# Nanobody mutations at the interface with an ATP synthase delta/epsilon subunit domain

The target is the ATP synthase F1 complex delta/epsilon subunit N-terminal domain-containing protein from the Parcubacteria group.

Target sequence: MLCKILSPKGIEFEGEAKSFNVKTRVGEITILDHHHPLMTILERGSGIIETASGEHREIPIQSGFLEVSPANKLTVLVQ

Starting nanobody, numbered sequentially along the chain: QVQLVESGGGLVQAGGSLRLSCAASGRGFIIIAMAWFRRAPGKEREFVAAIDLGDGRTYYTDSVKGRFTISRDHAKNTVSLQMNSLRPEDTAVYYCAASSLSEGTNELTVSWGQGTRVTVSA

Backbone model:
């Protein structure tokens, strides 16, 4: 899936991702490839990106917003 | 069921302003966030702005930062998008969306409005 993670400072990550793991109001979730459309608020914690190459990256999150589009695109806005 | 009704679209000259409103109604749900998306002619729908209805934090796509402001009216369960310094590339159908939880199930759903058209002329 195409993943874009933005902060007030700019682009934190942009590229192909296998998964994104994050805390939400309804618990910890993992967004995988071709996840159904979704929109929610992110809770404080870490966002863990598994890249297409298998590398794991950690993004610290104070608060955020996540949207999964019908076009297999993940947009994440963190603060 | 959450129902969303947008209003405030129209025709405006570049440099002008418009204010969109979205009113949410329904029973048996808690709305946790509301957002604006837009679809320009020939393009995919894109995120514009969101607000956390719990704490009021806001999130914006880069192209609208400093020009657009999302805000909530607590009394009416309504969010607004104030659009200033409008440019022709802001021309689109603007959609309101709400993320909500059903009472008792914690099931997350997204509801969409019908859209309101904004046209910015050069």
């Amino acid at each position: 899936m195409l993943c874009k993670i933005l902060s007030p400072k700019g682009i934190e990550f942009e590229g192909e991702a296998k998964s994104f793991n994050v805390k939400t109001r309804v618990g910890e979730i993992t967004i995988l490839d071709h996840h159904h459309p979704l929109m929610t608020i992110l809770e404080r914690g870490s966002g863990i990106i598994e890249t297409a190459s298998g590398e794991h990256r950690e993004i610290p999150i104070q608060s955020g917003f996540l949207e999964v589009s019908p076009a297999n695109k993940l947009t994440v806005l963190v603060q | 069921q959450v129902q969303l009704v947008e209003s405030g679209g129209g025709l405006v000259q570049a440099g002008g302003s418009l204010r969109l409103s979205c009113a949410a109604s329904g029973r048996g749900f808690i709305i946790i966030a509301m957002a604006w998306f837009r679809r320009a002619p020939g393009k995919e729908r894109e995120f514009v702005a969101a607000i956390d209805l719990g704490d009021g934090r806001t999130y914006y796509t880069d192209s609208v930062k400093g020009r657009f402001t999302i805000s909530r009216d607590h009394a009416k369960n309504t969010v607004s998008l104030q659009m200033n310094s409008l440019r022709p590339e802001d021309t689109a159908v603007y959609y309101c969306a709400a993320s909500s939880l059903s009472e008792g199930t914690n099931e997350l759903t997204v509801s969409w409005g019908q859209g309101t058209r904004v046209t910015v002329s050069a």

All structures and binding effects described here are computed rather than measured.

## CDR2 and the far end of CDR3

The first candidate carries D52L, which replaces a CDR2 aspartate lying against target I41. This mutation is expected to lower affinity for the target sharply. The leucine variant cannot be placed reliably on the target, so its contacts are unknown. Although I41 is hydrophobic, the position may need a small or polar side chain. D52 is retained.

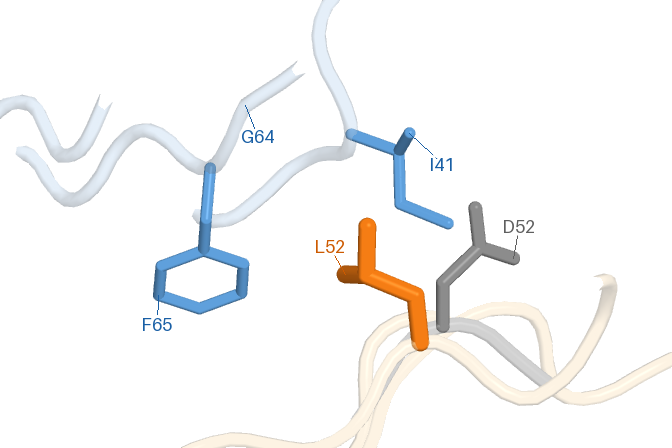
Binder mutation D52L with target I41, G64 and F65, showing the old side chain in gray, the new one in orange and target residues in blue. These views use one predicted model apiece and draw its polar contacts as dashes; the text goes by what most predictions agree on, which may be fewer bonds.

N106G removes a CDR3 side chain that only grazes target V26. The predicted effect on binding is neutral. The glycine makes no consistent contact with the target, which suggests that the asparagine contributes little in this setting. The mutation is not carried forward.

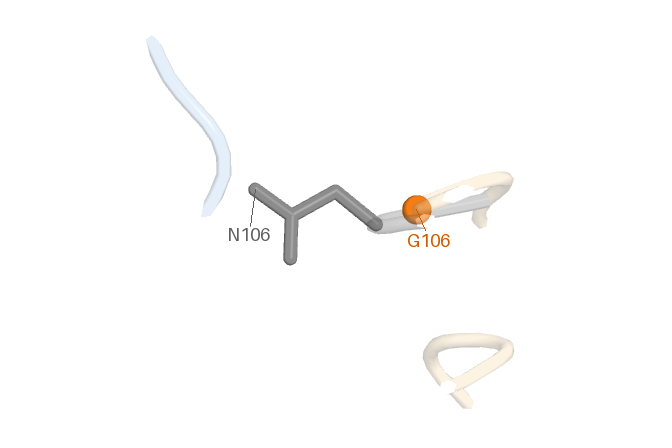
Binder mutation N106G, with no target residue near enough to be drawn.

V110A shortens a CDR3 valine that rests on target L38 and M39. With it in place, the binder is predicted to underperform the best design so far. The alanine reaches L38 but not M39, and binder F37, Y59 and L108 lose their contacts with target M39, L77 and L38, respectively. A new salt bridge from binder R45 to target E67 apparently cannot offset the looser packing, and the starting design stands.

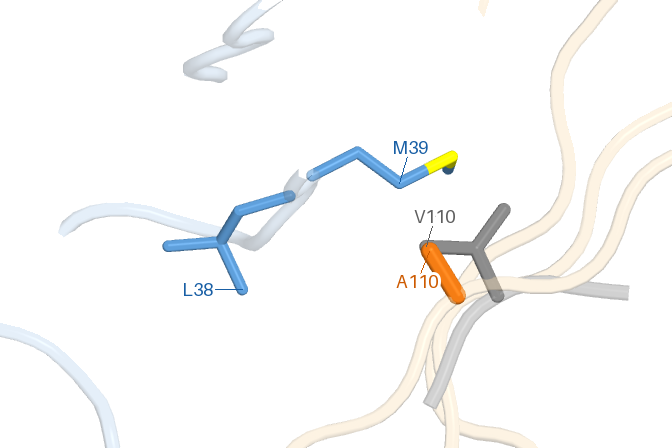
Binder mutation V110A with target L38 and M39.

G54R adds a long, charged side chain at a CDR2 position that has no stable contact with the target. If it is introduced, binding is predicted to improve. The arginine forms a salt bridge with target E43 and lies along target R25, despite their like charges. Reaching this polar patch, which glycine cannot do, probably accounts for the gain. The candidate becomes the best design so far.

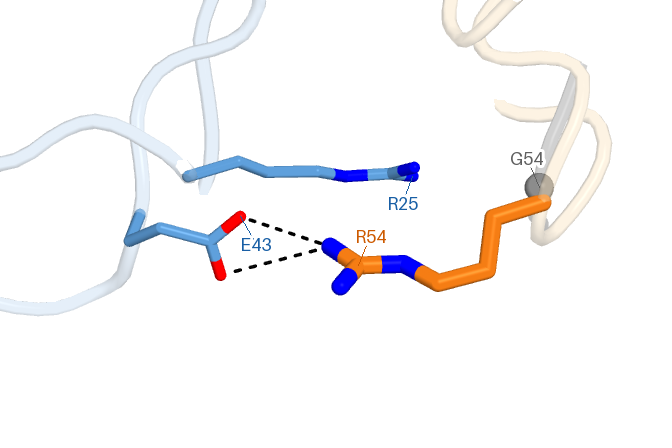
Binder mutation G54R with target R25 and E43.

Y59S replaces a CDR2 tyrosine that hydrogen-bonds to target S63 and the G64 backbone while covering target G64, F65, L77 and Q79. If this mutation is made, the binder is expected to bind far worse. No dependable binding arrangement emerges. Serine keeps a hydroxyl but presumably lacks both the reach and the surface of the ring, so Y59 stays.

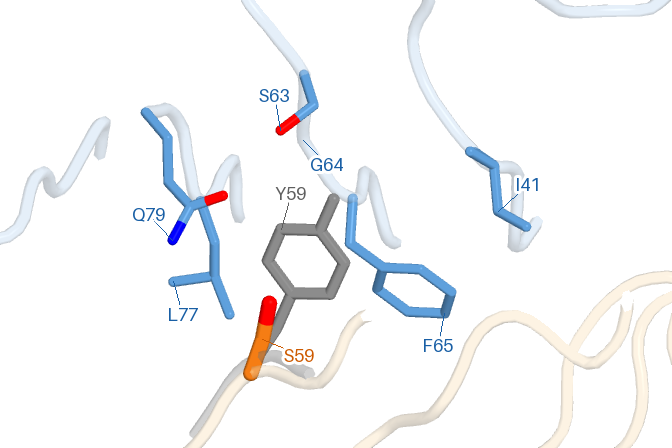
Binder mutation Y59S with target I41, S63, G64, F65, L77 and Q79.

R54S exchanges the recently added arginine, which contacts target R25 and E43, for a small polar residue. It is expected to leave affinity about intact. The serine hydrogen-bonds to R25, while the E43 salt bridge and the contact of binder I32 with R25 disappear. The salt bridge therefore seems dispensable if the position engages this patch in another way. The best design so far keeps R54.

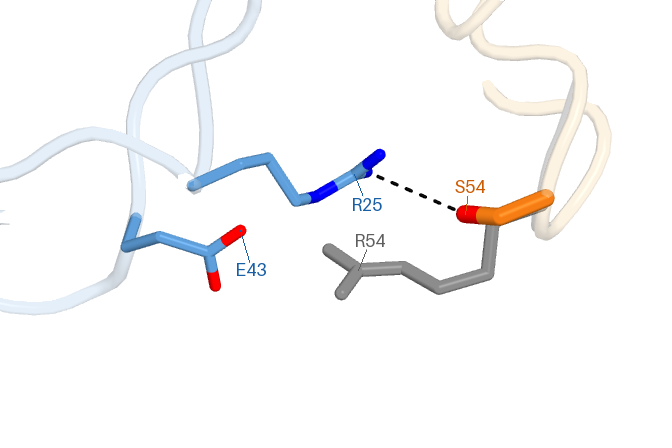
Binder mutation R54S with target R25 and E43.

## CDR1 and CDR2 along the target strands

A33M enlarges a CDR1 alanine that sits against target I41. The computed effect on binding is strongly unfavorable. The variant has no well-defined position on the target, plausibly because the space beside I41 admits a methyl group but not a long side chain. A33 is kept.

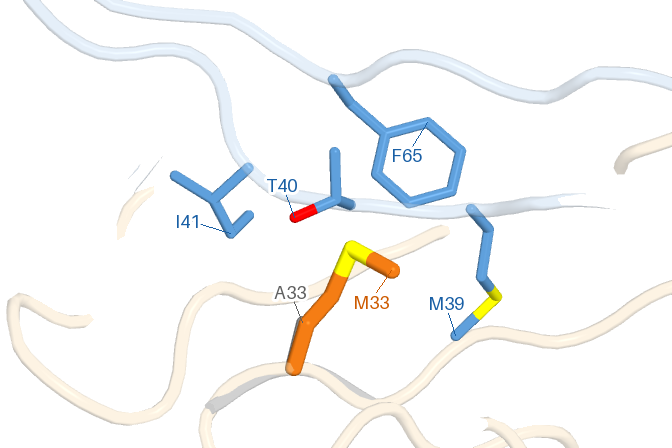
Binder mutation A33M, laid onto the earlier design's pose, with target M39, T40, I41 and F65.

R57Y alters a CDR2 arginine that touches target S63. With tyrosine in place, the binder is predicted to fall far behind the best design so far. The new side chain leaves S63 to lie against target Q79 and hydrogen-bond to it, while Q79 loses its hydrogen bond with the binder's T58 backbone and its contact with binder Y59. The tyrosine seems to compete with its neighbors for Q79, and it is not adopted.

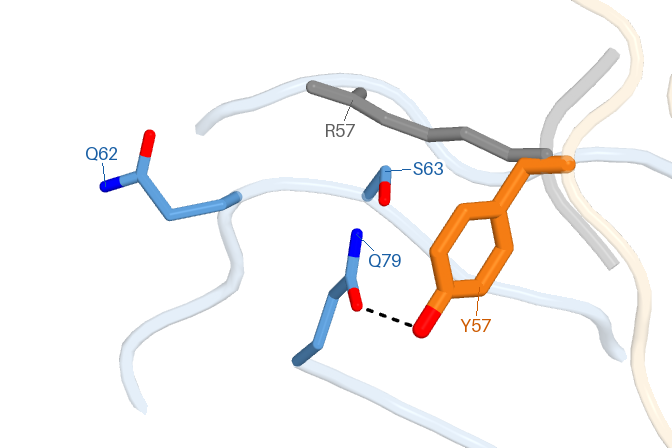
Binder mutation R57Y with target Q62, S63 and Q79.

Y59E puts a carboxylate in place of the ring that spans target S63, G64, F65, L77 and Q79. If it is introduced, binding is expected to weaken greatly. Glutamate preserves the hydrogen bonds to S63 and the G64 backbone but gives up F65, L77 and Q79. The binder shifts, gaining some contacts elsewhere while its I32 leaves target R25 and its A33 and D52 leave target I41. Hydrogen bonding alone appears unable to replace the ring, and the tyrosine stays.

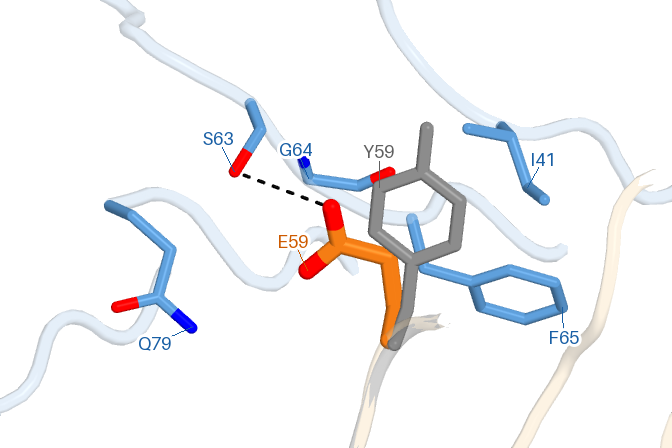
Binder mutation Y59E, with the old binder laid onto the new pose, beside target I41, S63, G64, F65 and Q79.

I32L moves the branch point of a CDR1 side chain that leans on target R25. If this change is made, the binder is predicted to bind worse. Leucine only skims target R25 and I41, although binder L108 gains contact with target V26. Since the two residues are the same size, shape is the likely cause. I32 is retained.

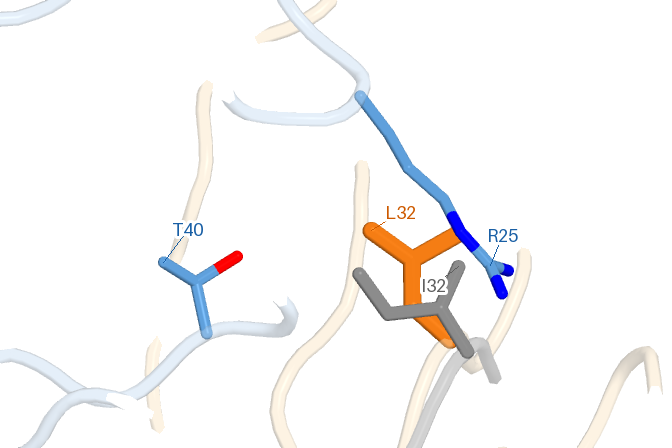
Binder mutation I32L with target R25 and T40.

## Around target M39, T40 and I41

V110T swaps a methyl group for a hydroxyl on the CDR3 valine beside target L38 and M39. The mutation is expected to raise affinity. Threonine gives up L38 but stays against M39 and hydrogen-bonds to its backbone. Binder S99 also gains a hydrogen bond to target T40, and binder L108 reaches target V26. Threonine probably succeeds by keeping the M39 packing that alanine loses while satisfying a polar group on the strand. G54R+V110T is now the best design so far.

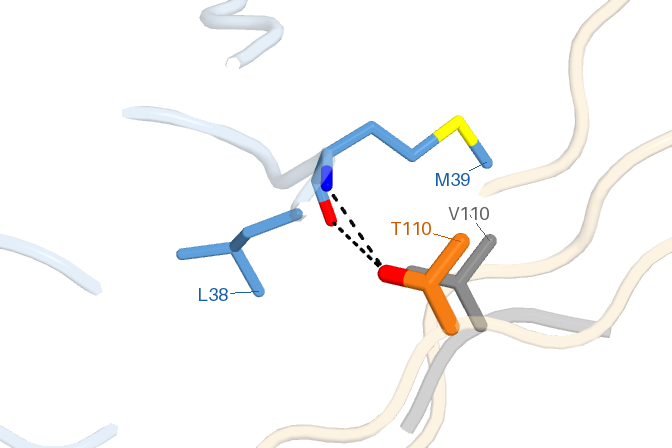
Binder mutation V110T with target L38 and M39.

A35F places a large ring at a CDR1 alanine that touches target M39. The prediction for binding is strongly unfavorable. The phenylalanine reaches target M39, F65 and L77, but the binder moves. Despite new contacts elsewhere, its I32, A33 and F47 part from target R25, I41 and F65, respectively. The ring probably acts as a wedge between surfaces that already fit, and the mutation is dropped.

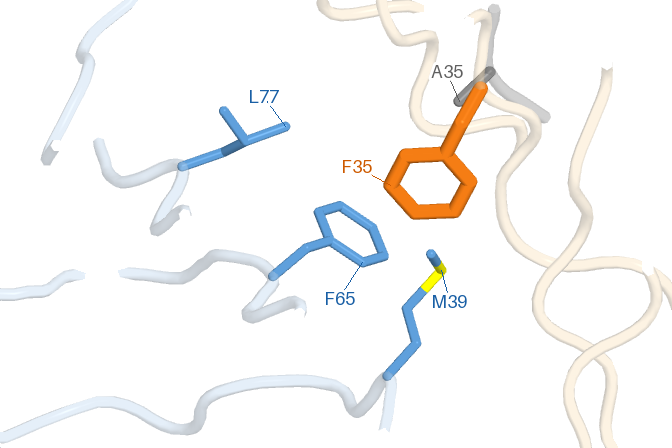
Binder mutation A35F, with the old binder laid onto the new pose, beside target M39, F65 and L77.

D52W substitutes tryptophan for the CDR2 aspartate next to target I41. With it in place, the binder is predicted to underperform the best design so far by a wide margin. As with leucine, no reliable complex results. Added bulk, loss of the carboxylate or both could be responsible, and these candidates do not separate the possibilities. D52 stays.

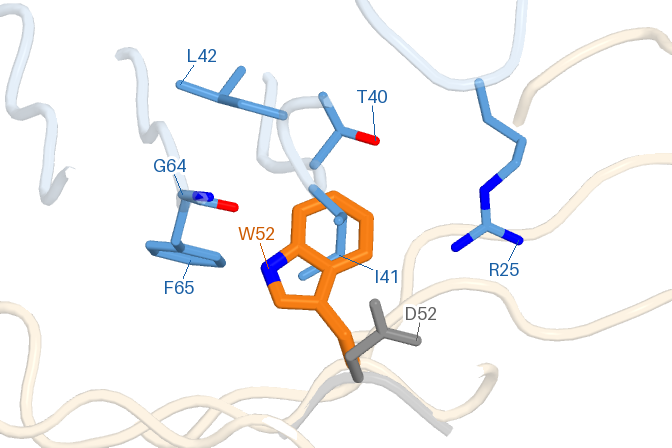
Binder mutation D52W, laid onto the earlier design's pose, with target R25, T40, I41, L42, G64 and F65.

L108S trims a CDR3 leucine that lies against target V26 and T40. If it is introduced, binding is expected to weaken. Serine makes only a glancing contact with V26, and the hydrogen bond from binder S99 to T40 is lost. The leucine, which is kept, likely supplies hydrophobic packing and also helps hold the loop in position for that bond.

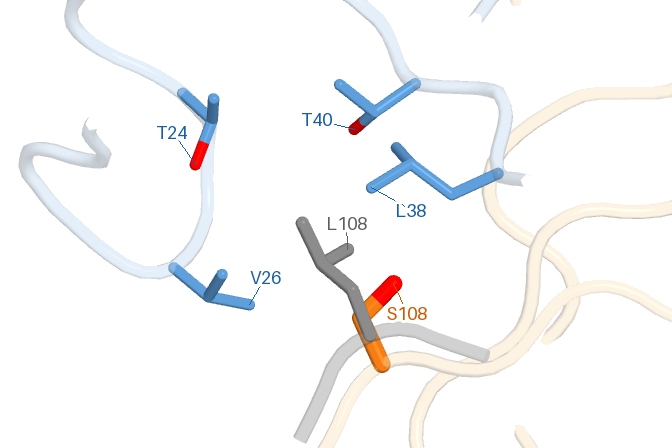
Binder mutation L108S with target T24, V26, L38 and T40.

## The strand surface and the loop around target V26

Y59H puts a smaller aromatic ring at the CDR2 position that hydrogen-bonds to target S63 and G64 and extends over F65, L77 and Q79. If this mutation is made, the binder is predicted to bind much worse. Histidine touches S63, G64 and F65, but forms neither hydrogen bond and misses L77 and Q79. The site appears to need tyrosine's ring, length and hydroxyl together, and Y59 is retained.

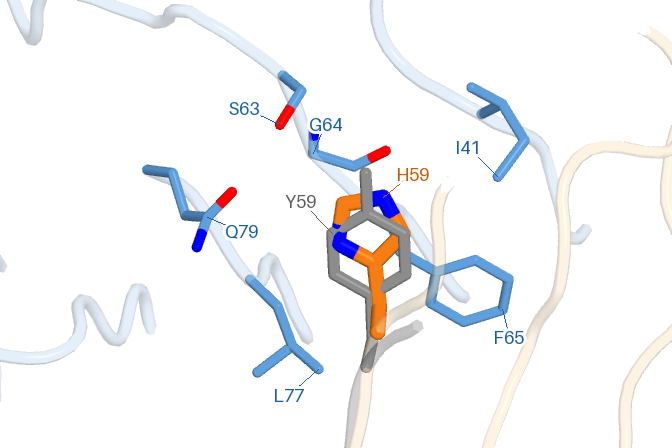
Binder mutation Y59H with target I41, S63, G64, F65, L77 and Q79.

A98V enlarges a CDR3 alanine that is in marginal contact with target M39. It is expected to leave affinity essentially unchanged. Valine remains just as marginal, and a new contact between binder I32 and target I41 brings no evident benefit. The side chain probably contributes little to the interface, and the mutation is not carried forward.

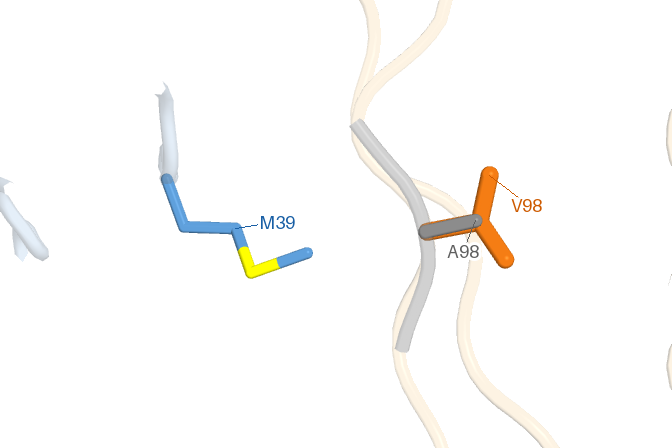
Binder mutation A98V with target M39.

L108W places a bulky indole where the CDR3 leucine meets target V26 and T40. Its computed effect on binding is highly unfavorable. Tryptophan touches the same residues, but the hydrogen bonds from binder S99 to target T40 and from the binder's T58 backbone to target Q79 are lost. The extra volume may disturb how the binder sits. Leucine, intermediate in size between serine and tryptophan, is kept.

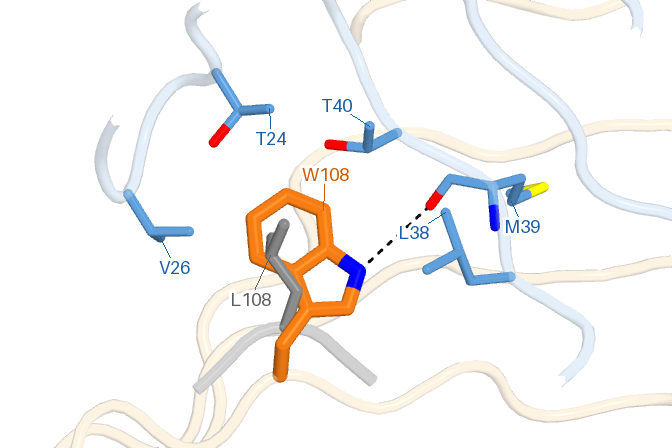
Binder mutation L108W with target T24, V26, L38, M39 and T40.

A33L introduces a branched side chain at the CDR1 alanine facing target I41. With it in place, the binder is predicted to trail far behind the best design so far. Like the methionine variant, it finds no settled position on the target. Both results point to a lack of room, so the alanine remains.

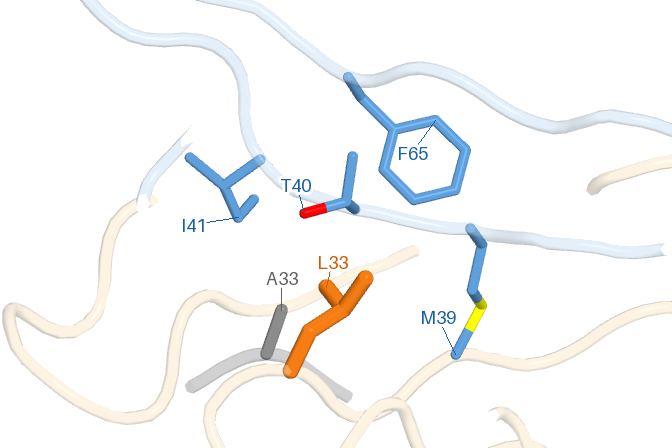
Binder mutation A33L with target M39, T40, I41 and F65.

L101Y replaces a CDR3 leucine that, in the best design so far, rests against target R25. If it is introduced, binding is expected to improve. The tyrosine lies on target V26 instead, binder I32 and Y59 gain contact with target I41, and binder L108 reaches target T24. The broad ring may suit this loop and let the wider interface close more snugly. The mutation is kept.

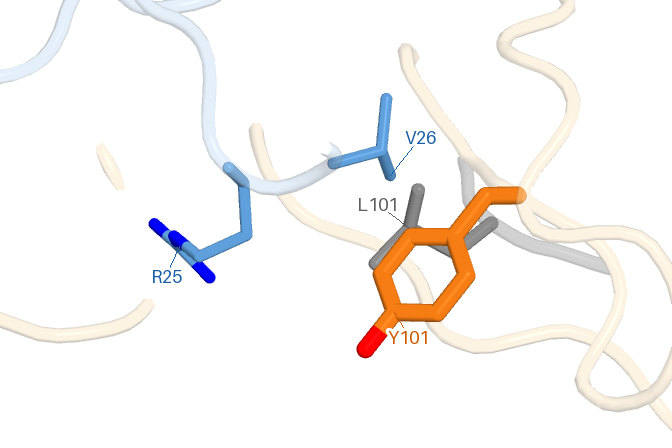
Binder mutation L101Y with target R25 and V26.

## The interface as a whole

The best design overall is G54R+V110T+L101Y. It is predicted to bind far better than the starting nanobody, and its interface is modelled with confidence.

Final sequence: QVQLVESGGGLVQAGGSLRLSCAASGRGFIIIAMAWFRRAPGKEREFVAAIDLRDGRTYYTDSVKGRFTISRDHAKNTVSLQMNSLRPEDTAVYYCAASSYSEGTNELTTSWGQGTRVTVSA

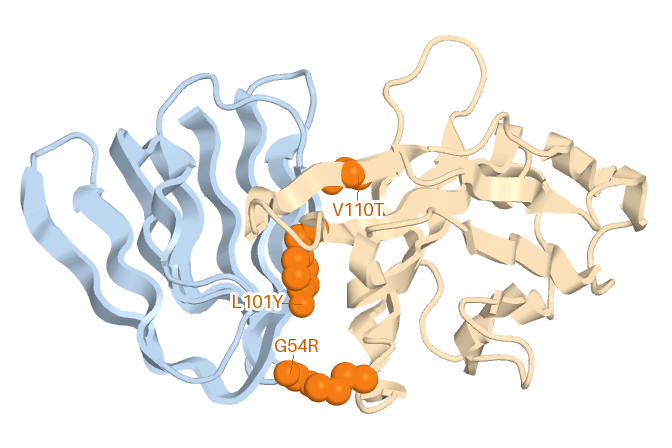
The final complex, with the target in pale blue, the binder in pale orange and the side chains that differ from the start as orange spheres.

The predictions favor a binder that covers the target's hydrophobic strand residues M39, I41, F65 and L77 and hydrogen-bonds to the backbone beside them. Binder Y59 is central, combining broad packing with bonds to target S63 and G64 in a way that serine, glutamate and histidine do not reproduce. Framework F47 also covers target F65 and L77, and binder S99 bonds to target M39 and T40, although neither is tested by mutation. At binder position 110, threonine is favored, offering both packing on target M39 and a bond to its backbone.

Along the target loop from T24 to V26, the predictions favor isoleucine at binder position 32, tyrosine at 101 and a medium-sized hydrophobic residue, leucine, at 108. Position 54 benefits from a polar side chain that reaches target R25, with arginine and serine serving about equally.

The changes to avoid in the binder are added bulk at A33, A35 or L108, trimming of L108 or position 110, larger hydrophobic residues in place of D52 (which pairs with target R25 in the final model), and a tyrosine at 57 that engages target Q79 at its neighbors' expense. The favored mutations add contacts while leaving the close fit over the strands largely undisturbed.